Nanobody edits against a head-tail adaptor protein

A phenylalanine, bulky and hydrophobic, sits on a helical stretch of the head-tail adaptor protein from Endozoicomonadaceae that is the target here. The binder is a nanobody of 116 residues, numbered sequentially along the chain and not by an antibody scheme.

Target sequence, possibly one domain of the protein: MNPGRLRHRITLQRFTKARNDFGEVIEEWEELGKCWAEVKPVNGKETFVAQQFVAQSTHEVWMRFRKDIKASDRVIDHHGNVLEIKTPIDIGGRGRQLKLLCRQVGF

Starting nanobody: QVQLQESGGGLVQAGGSLRLSCAASGNTDNVKAMGWYRQAPGKEREFVAGILLDWTNYADSVKGRFTISRDNAKNTVYLQMNSLKPEDTAVYYCAALDFLTNELYWGQGTQVTVSS

Predicted structure:
């Protein structure tokens, strides 16, 4: 990974559903944290093999590895766009780089 | 940097079964997606089945009859083909995508012929 490519500040969020002290259901996107990342559009060549899996992905997000990110978490990108995480992928298998396959909300 | 070797093709009667295998060798650490395509004479290559980590997907024409699976320790993907029909006759190609480089690799293909 070229560290100079991680120039975008992103926010990671997780949807939560809980009850407050009054029994009311509170639904919100809670912040998991902020980090540096590279956010880039998906090119067309990735569709050949994983065509149906990634056909509706719009962006890749590259960042330093962390193990806590799940499918259905989301990224707020450096422009404020909402990117839904479809798949977090450990690149290299050694806990160094994380690639997120994402779909932008609102197409 | 990645070589794919298919095996398991052959001649089978309609209603029969075959199991295809595709072994990946070389720099496979980041090959996270593998799959199968097929090409009948005079037709374009079409998607059959794919696997990405634990996720699988199938072409509508093979759903319920074909099952894709992967052995990560062996870097090998399998296609179990049941209830075969003459229209399944094609050369079947293994494909693999390296998620670090975005390079796409193809096997040489294995012939499946389904006779009536």
């Amino acid at each position: 990974m070229n560290p100079g490519r991680l120039r975008h500040r992103i926010t990671l969020q997780r949807f939560t559903k809980a009850r407050n002290d009054f029994g009311e259901v509170i639904e919100e996107w809670e912040e998991l944290g902020k980090c540096w990342a590279e956010v880039k559009p998906v090119n067309g060549k990735e569709t050949f093999v994983a065509q149906q899996f990634v056909a509706q992905s719009t962006h890749e997000v590259w960042m330093r590895f962390r193990k806590d990110i799940k499918a259905s978490d989301r990224v707020i990108d450096h422009h404020g766009n909402v990117l839904e995480i479809k798949t977090p992928i450990d690149i290299g298998g050694r806990g160094r780089q994380l690639k997120l396959l994402c779909r932008q909300v609102g197409f | 940097q990645v070589q794919l070797q298919e095996s398991g093709g052959g001649l089978v009667q309609a209603g029969g079964s075959l199991r295809l295998s595709c072994a990946a060798s070389g720099n496979t650490d980041n090959v996270k997606a593998m799959g199968w395509y097929r090409q009948a004479p005079g037709k374009e290559r079409e998607f059959v089945a794919g696997i990405l980590l634990d996720w699988t997907n199938y072409a509508d024409s093979v759903k319920g009859r074909f099952t894709i699976s992967r052995d990560n320790a062996k870097n090998t993907v399998y296609l179990q083909m049941n209830s075969l029909k003459p229209e399944d006759t094609a050369v079947y190609y293994c494909a693999a995508l390296d998620f670090l480089t975005n390079e796409l690799y193809w096997g040489q293909g294995t012939q499946v012929t389904v006779s009536s």

Every structure and every effect on binding described here is a computed prediction, and none is measured. Each trial edits the baseline, meaning the best design so far, and is judged against it. The starting design has no reliably predicted position on the target, so its residues have no contacts that can be assigned.

Trial 1 combines D29S in CDR1 with L53S in CDR2, replacing an acidic and a hydrophobic residue with serines. The pair is expected to hurt. The nanobody's placement remains uncertain, so no contact explains the loss, and both edits are dropped.

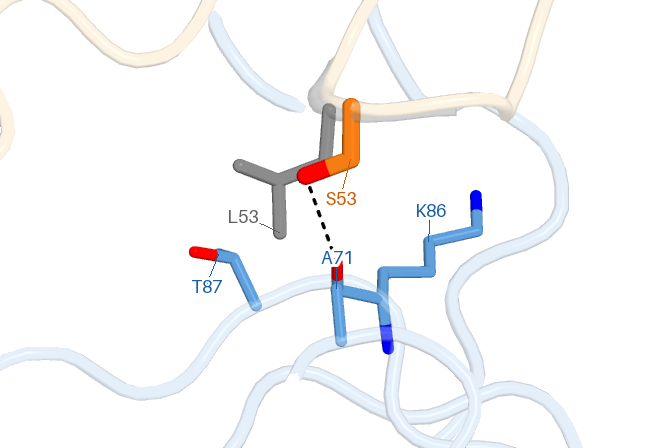
L53S near target A71, K86 and T87, with the old binder laid onto the new pose, the old side chain gray, the new one orange and the target's residues blue. Here and below, any dashes link polar atoms that lie close in one sampled model; a bond that most other predictions lack is treated as absent in the text.

Trial 2 makes N57L, exchanging a polar CDR2 side chain for a hydrophobic one of similar size. Predicted binding is essentially unchanged. The leucine lies against target Q52, F53 and Q56, but these contacts bring no clear advantage, and the starting design remains the baseline.

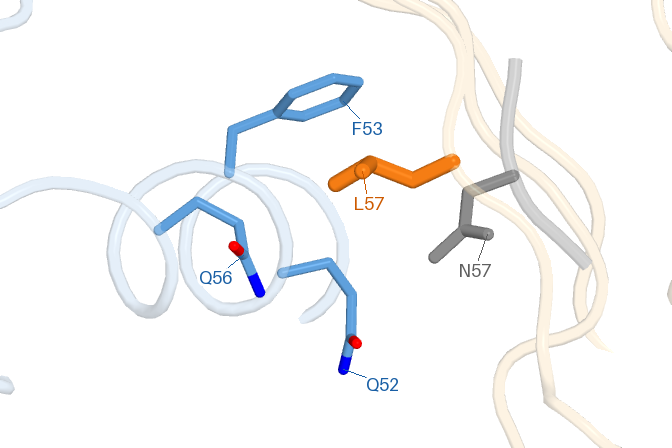
N57L with target Q52, F53 and Q56.

Trial 3 pairs M34F in CDR1 with L52R in CDR2, introducing an aromatic ring and a positive charge. The predicted effect is negative. No dependable arrangement of the complex emerges, the blame cannot be divided between the edits, and neither is kept.

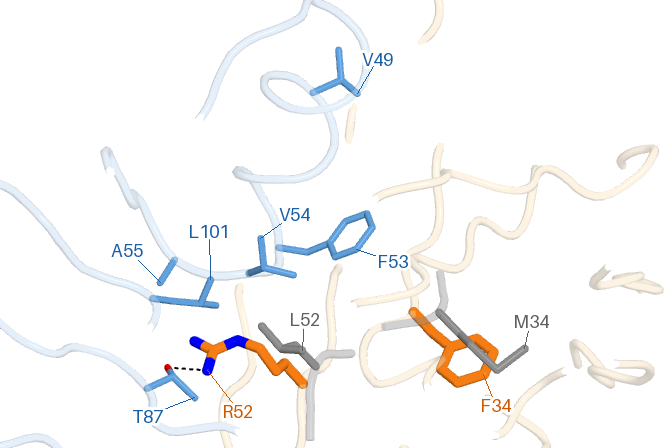
L52R and M34F with target V49, F53, V54, A55, T87 and L101.

Trial 4 enlarges two side chains, through A33F in CDR1 and N102R in CDR3. Together they are predicted to impair binding and are discarded. The model again cannot place the nanobody with confidence, which leaves the cause open.

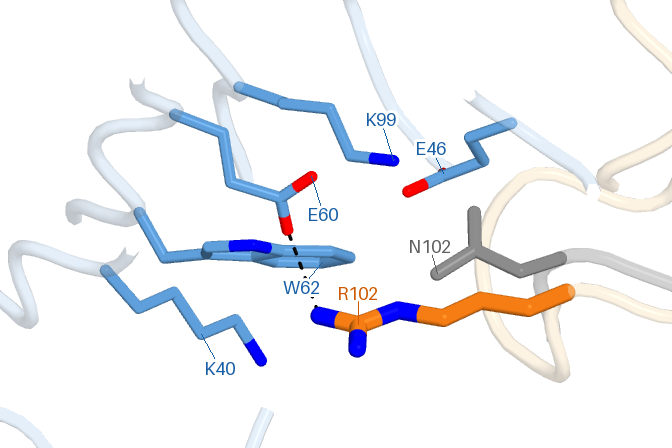
N102R with target K40, E46, E60, W62 and K99.

In trial 5, L52K alone replaces a CDR2 leucine with lysine. It is expected to hurt, and the leucine stays. There are still no trustworthy contacts, but a second setback involving a positive charge here suggests that the position prefers a nonpolar side chain.

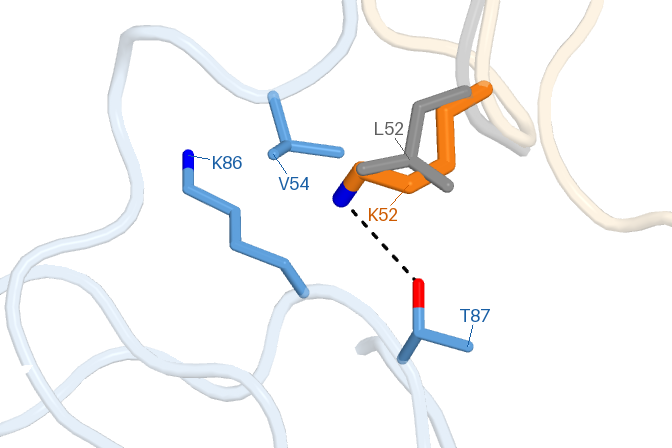
L52K near target V54, K86 and T87, with the old binder laid onto the new pose.

Trial 6 introduces N30P in CDR1, which restricts the backbone, and A96S in CDR3, which adds a hydroxyl group. The combination is predicted to destabilize the complex. With the binding geometry still unresolved, no structural reason can be given, and the baseline stands.

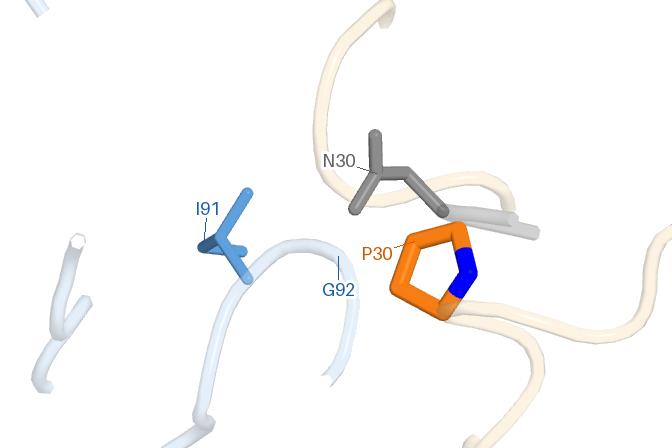
N30P with target I91 and G92.

Trial 7 shortens a CDR2 side chain by one carbon with I51V. The edit is predicted to improve binding and enters the baseline, whose contacts can now be described. The valine itself has no persistent contact with the target, so any benefit is presumably indirect, perhaps through the way the loop sits.

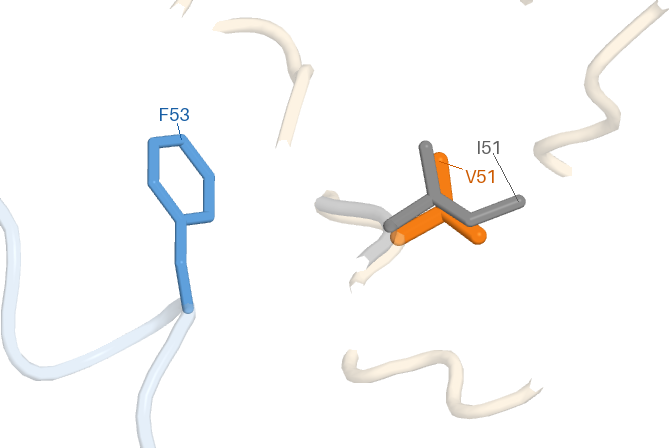
I51V with target F53.

Trial 8 makes W55R in CDR2, where the tryptophan only grazes target K86 and T87. The predicted effect is positive, and the edit is carried forward. The arginine forms hydrogen bonds to target T87 and to the backbone of target K86. A long, flexible hydrogen-bond donor probably suits the polar groups of this strand better than a rigid ring does.

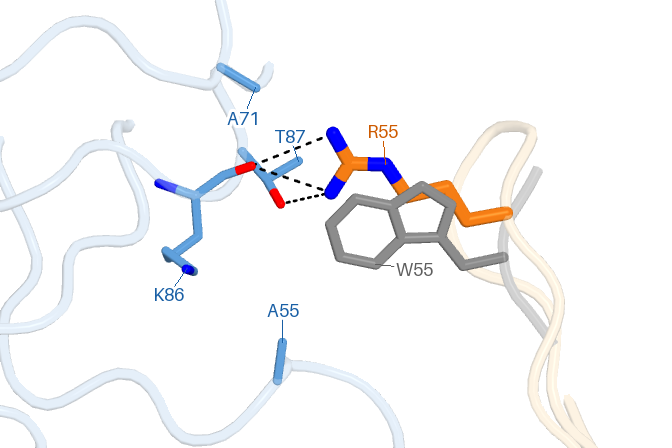
W55R with target A55, A71, K86 and T87.

Trial 9 changes two CDR3 residues with A95I and L100Y. The alanine rests against target F53, and the leucine against target W62 and I91. The pair is expected to help, and both edits join the baseline. The new side chains keep the same partners, and may cover these hydrophobic surfaces more fully, although neither can be credited alone. Elsewhere, binder L52 comes to rest on target F53, while framework Y37 loses its contact with that ring and its hydrogen bond to the backbone of target V49.

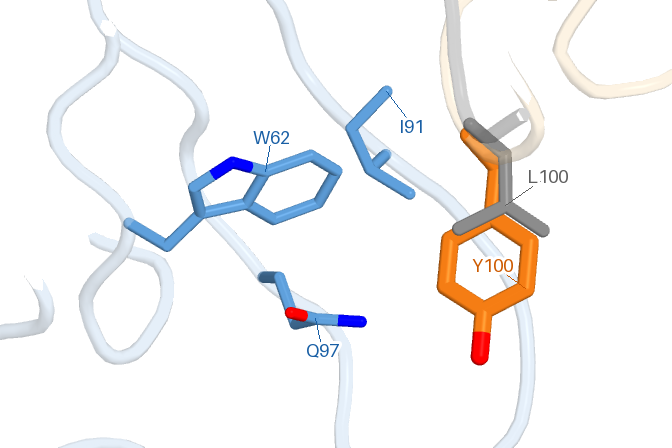
L100Y with target W62, I91 and Q97.

Trial 10 applies Y100D and L104V in CDR3, where the tyrosine lies against target W62 and I91 and the leucine against target V49. The predicted effect is neutral, so the baseline is retained. The aspartate touches only I91, and the valine hardly reaches V49. Binder L52 also leaves target F53. Gains elsewhere may offset these losses: binder Y37 recovers its hydrogen bond, binder L97 meets target F53, and binder F99 meets target V54.

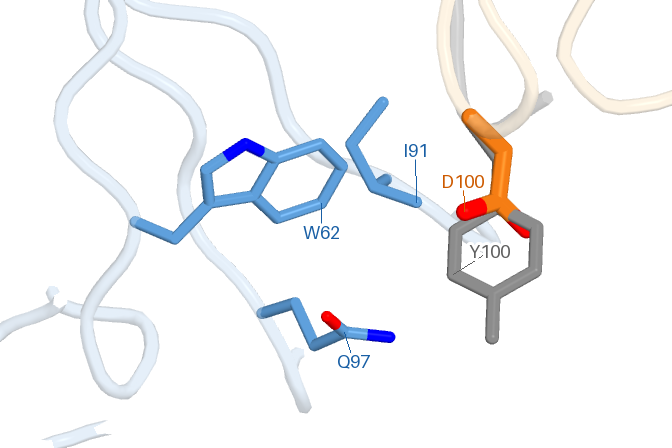
Y100D with target W62, I91 and Q97.

Trial 11 adds a single hydroxyl group with F99Y. This CDR3 phenylalanine nestles against target I89 and L101, and its backbone forms a hydrogen bond with target K99. The edit is predicted to impair binding severely and is rejected. The tyrosine keeps all of those contacts, and although binder L52 loses target F53, the same loss is tolerated in trial 10. The contacts therefore do not explain the size of the effect. One possibility is that the hydroxyl is buried among nonpolar residues, giving up water without finding a partner.

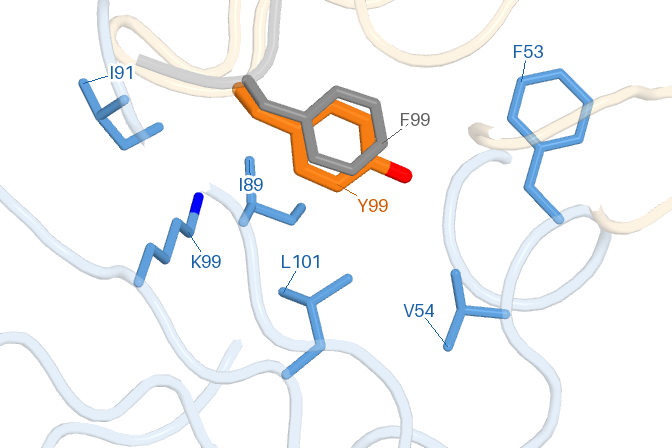
F99Y with target F53, V54, I89, I91, K99 and L101.

Trial 12 makes L53H in CDR2, replacing a leucine that brushes target T87, P88 and I89. The change is expected to hurt and is not kept. The histidine sits more firmly on I89, but binder L52 again separates from target F53. Since serine here is also part of an unfavorable trial, a polar side chain may fit poorly, though that earlier evidence is clouded by a second edit.

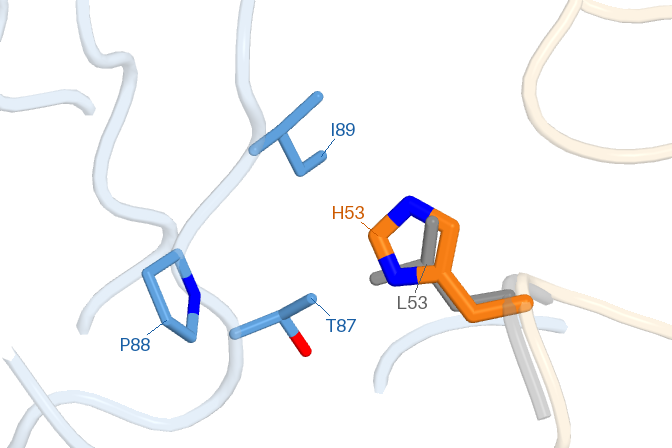
L53H with target T87, P88 and I89.

Trial 13 combines N57D in CDR2 with Y100W in CDR3. The asparagine lightly touches target Q52, and the tyrosine contacts target W62 and I91. Binding is predicted to stay much the same, and the baseline does too. The aspartate has no lasting partner, and the tryptophan keeps I91 but not W62. Binder Y37 regains its hydrogen bond as binder L52 loses target F53. Read with trial 10, this suggests that position 100 accepts very different side chains, at least alongside these companion edits.

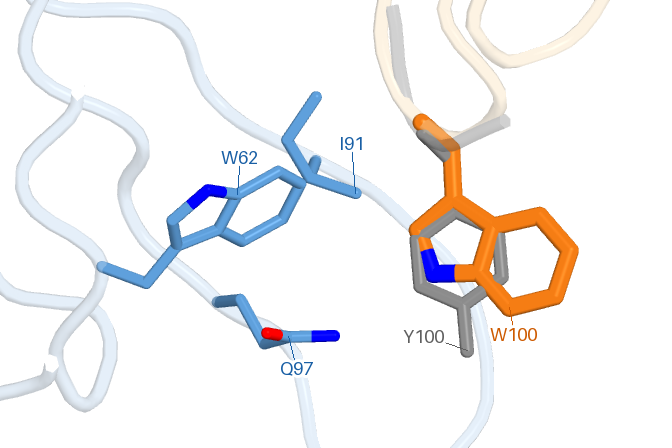
Y100W with target W62, I91 and Q97.

Trial 14 restores the original CDR2 isoleucine with V51I, at a position where the valine now just reaches target F53. The predicted effect is negligible, and valine is retained. Isoleucine makes the same marginal contact. The advantage seen in trial 7 thus seems to depend on the rest of the sequence, and may fade once other residues hold the interface together.

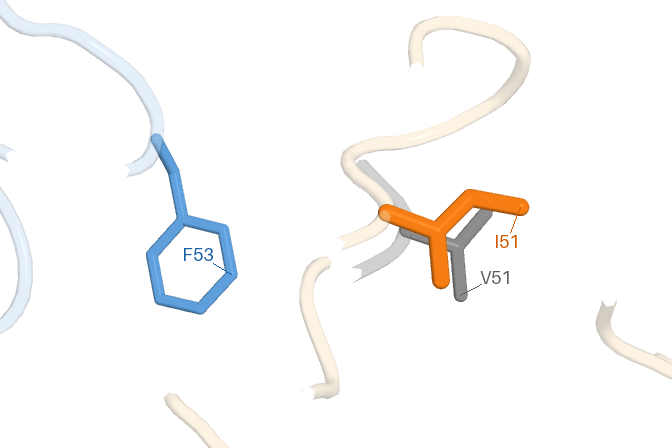
V51I with target F53.

Trial 15 tests L52R on its own, now that this CDR2 leucine is seen to lie against target F53. The edit is predicted to destabilize the complex greatly and is discarded. The nanobody no longer has a well-defined position on the target. In agreement with trials 3 and 5, the likely cause is a charge forced against a hydrophobic surface.

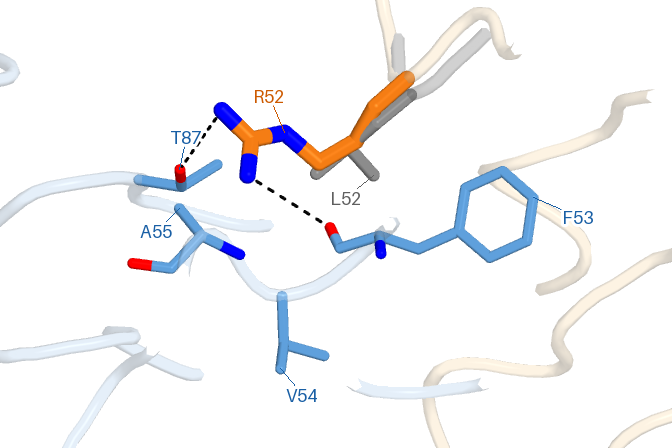
L52R with target F53, V54, A55 and T87.

Trial 16 installs two phenylalanines, through L52F in CDR2 and Y100F in CDR3. The leucine contacts target F53, and the tyrosine target W62 and I91. The pair is predicted to improve binding and becomes the baseline. Binder F52 spans target F53, V54, T87, I89 and L101, while binder F100 keeps the tyrosine's partners. The wider reach of F52, from the helix across to the strands, is a plausible source of the gain, but the two edits are not tested separately.

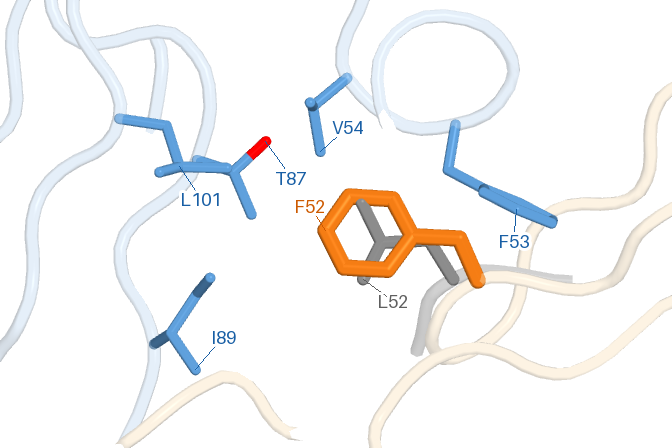
L52F with target F53, V54, T87, I89 and L101.

The design from trial 16 is the best overall. It differs from the start by I51V, L52F, W55R, A95I and L100F, has a confidently modelled interface, and is predicted to bind far better than the starting nanobody.

Final nanobody: QVQLQESGGGLVQAGGSLRLSCAASGNTDNVKAMGWYRQAPGKEREFVAGVFLDRTNYADSVKGRFTISRDNAKNTVYLQMNSLKPEDTAVYYCIALDFFTNELYWGQGTQVTVSS

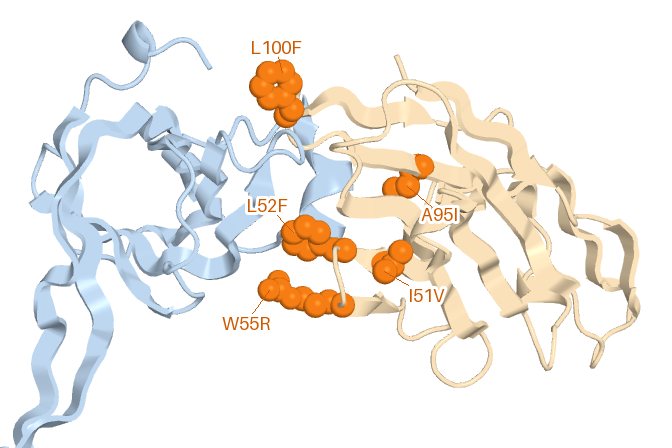
The whole final complex, with the target pale blue, the binder pale orange and the side chains that differ from the start as orange spheres.

The predictions favor a binder that covers the target's hydrophobic helix and neighboring strands with nonpolar side chains. Target F53 is surrounded by binder A33, F47, F52 and I95, and target I89 is shared by binder K32, F52 and F99. Binder Y37 and L104 cover target V49, and binder L97 covers target A50. Position 52 calls for a hydrophobic residue, with phenylalanine in the best design, and position 99 strongly prefers phenylalanine to tyrosine. Position 100, facing target W62 and I91, appears more permissive, as do positions 51 and 57.

Around this core, the predictions favor hydrogen bonds, with arginine at binder position 55 reaching target T87. In the final model, binder N102 also bonds to target E60 and K99, and binder N30, K32 and N57 bond to the backbone of target G92, D90 and Q52, respectively, though their individual worth is not established. The changes to avoid are a positive charge at binder position 52, a hydroxyl on the ring at 99 and, less certainly, a polar replacement for the leucine at 53.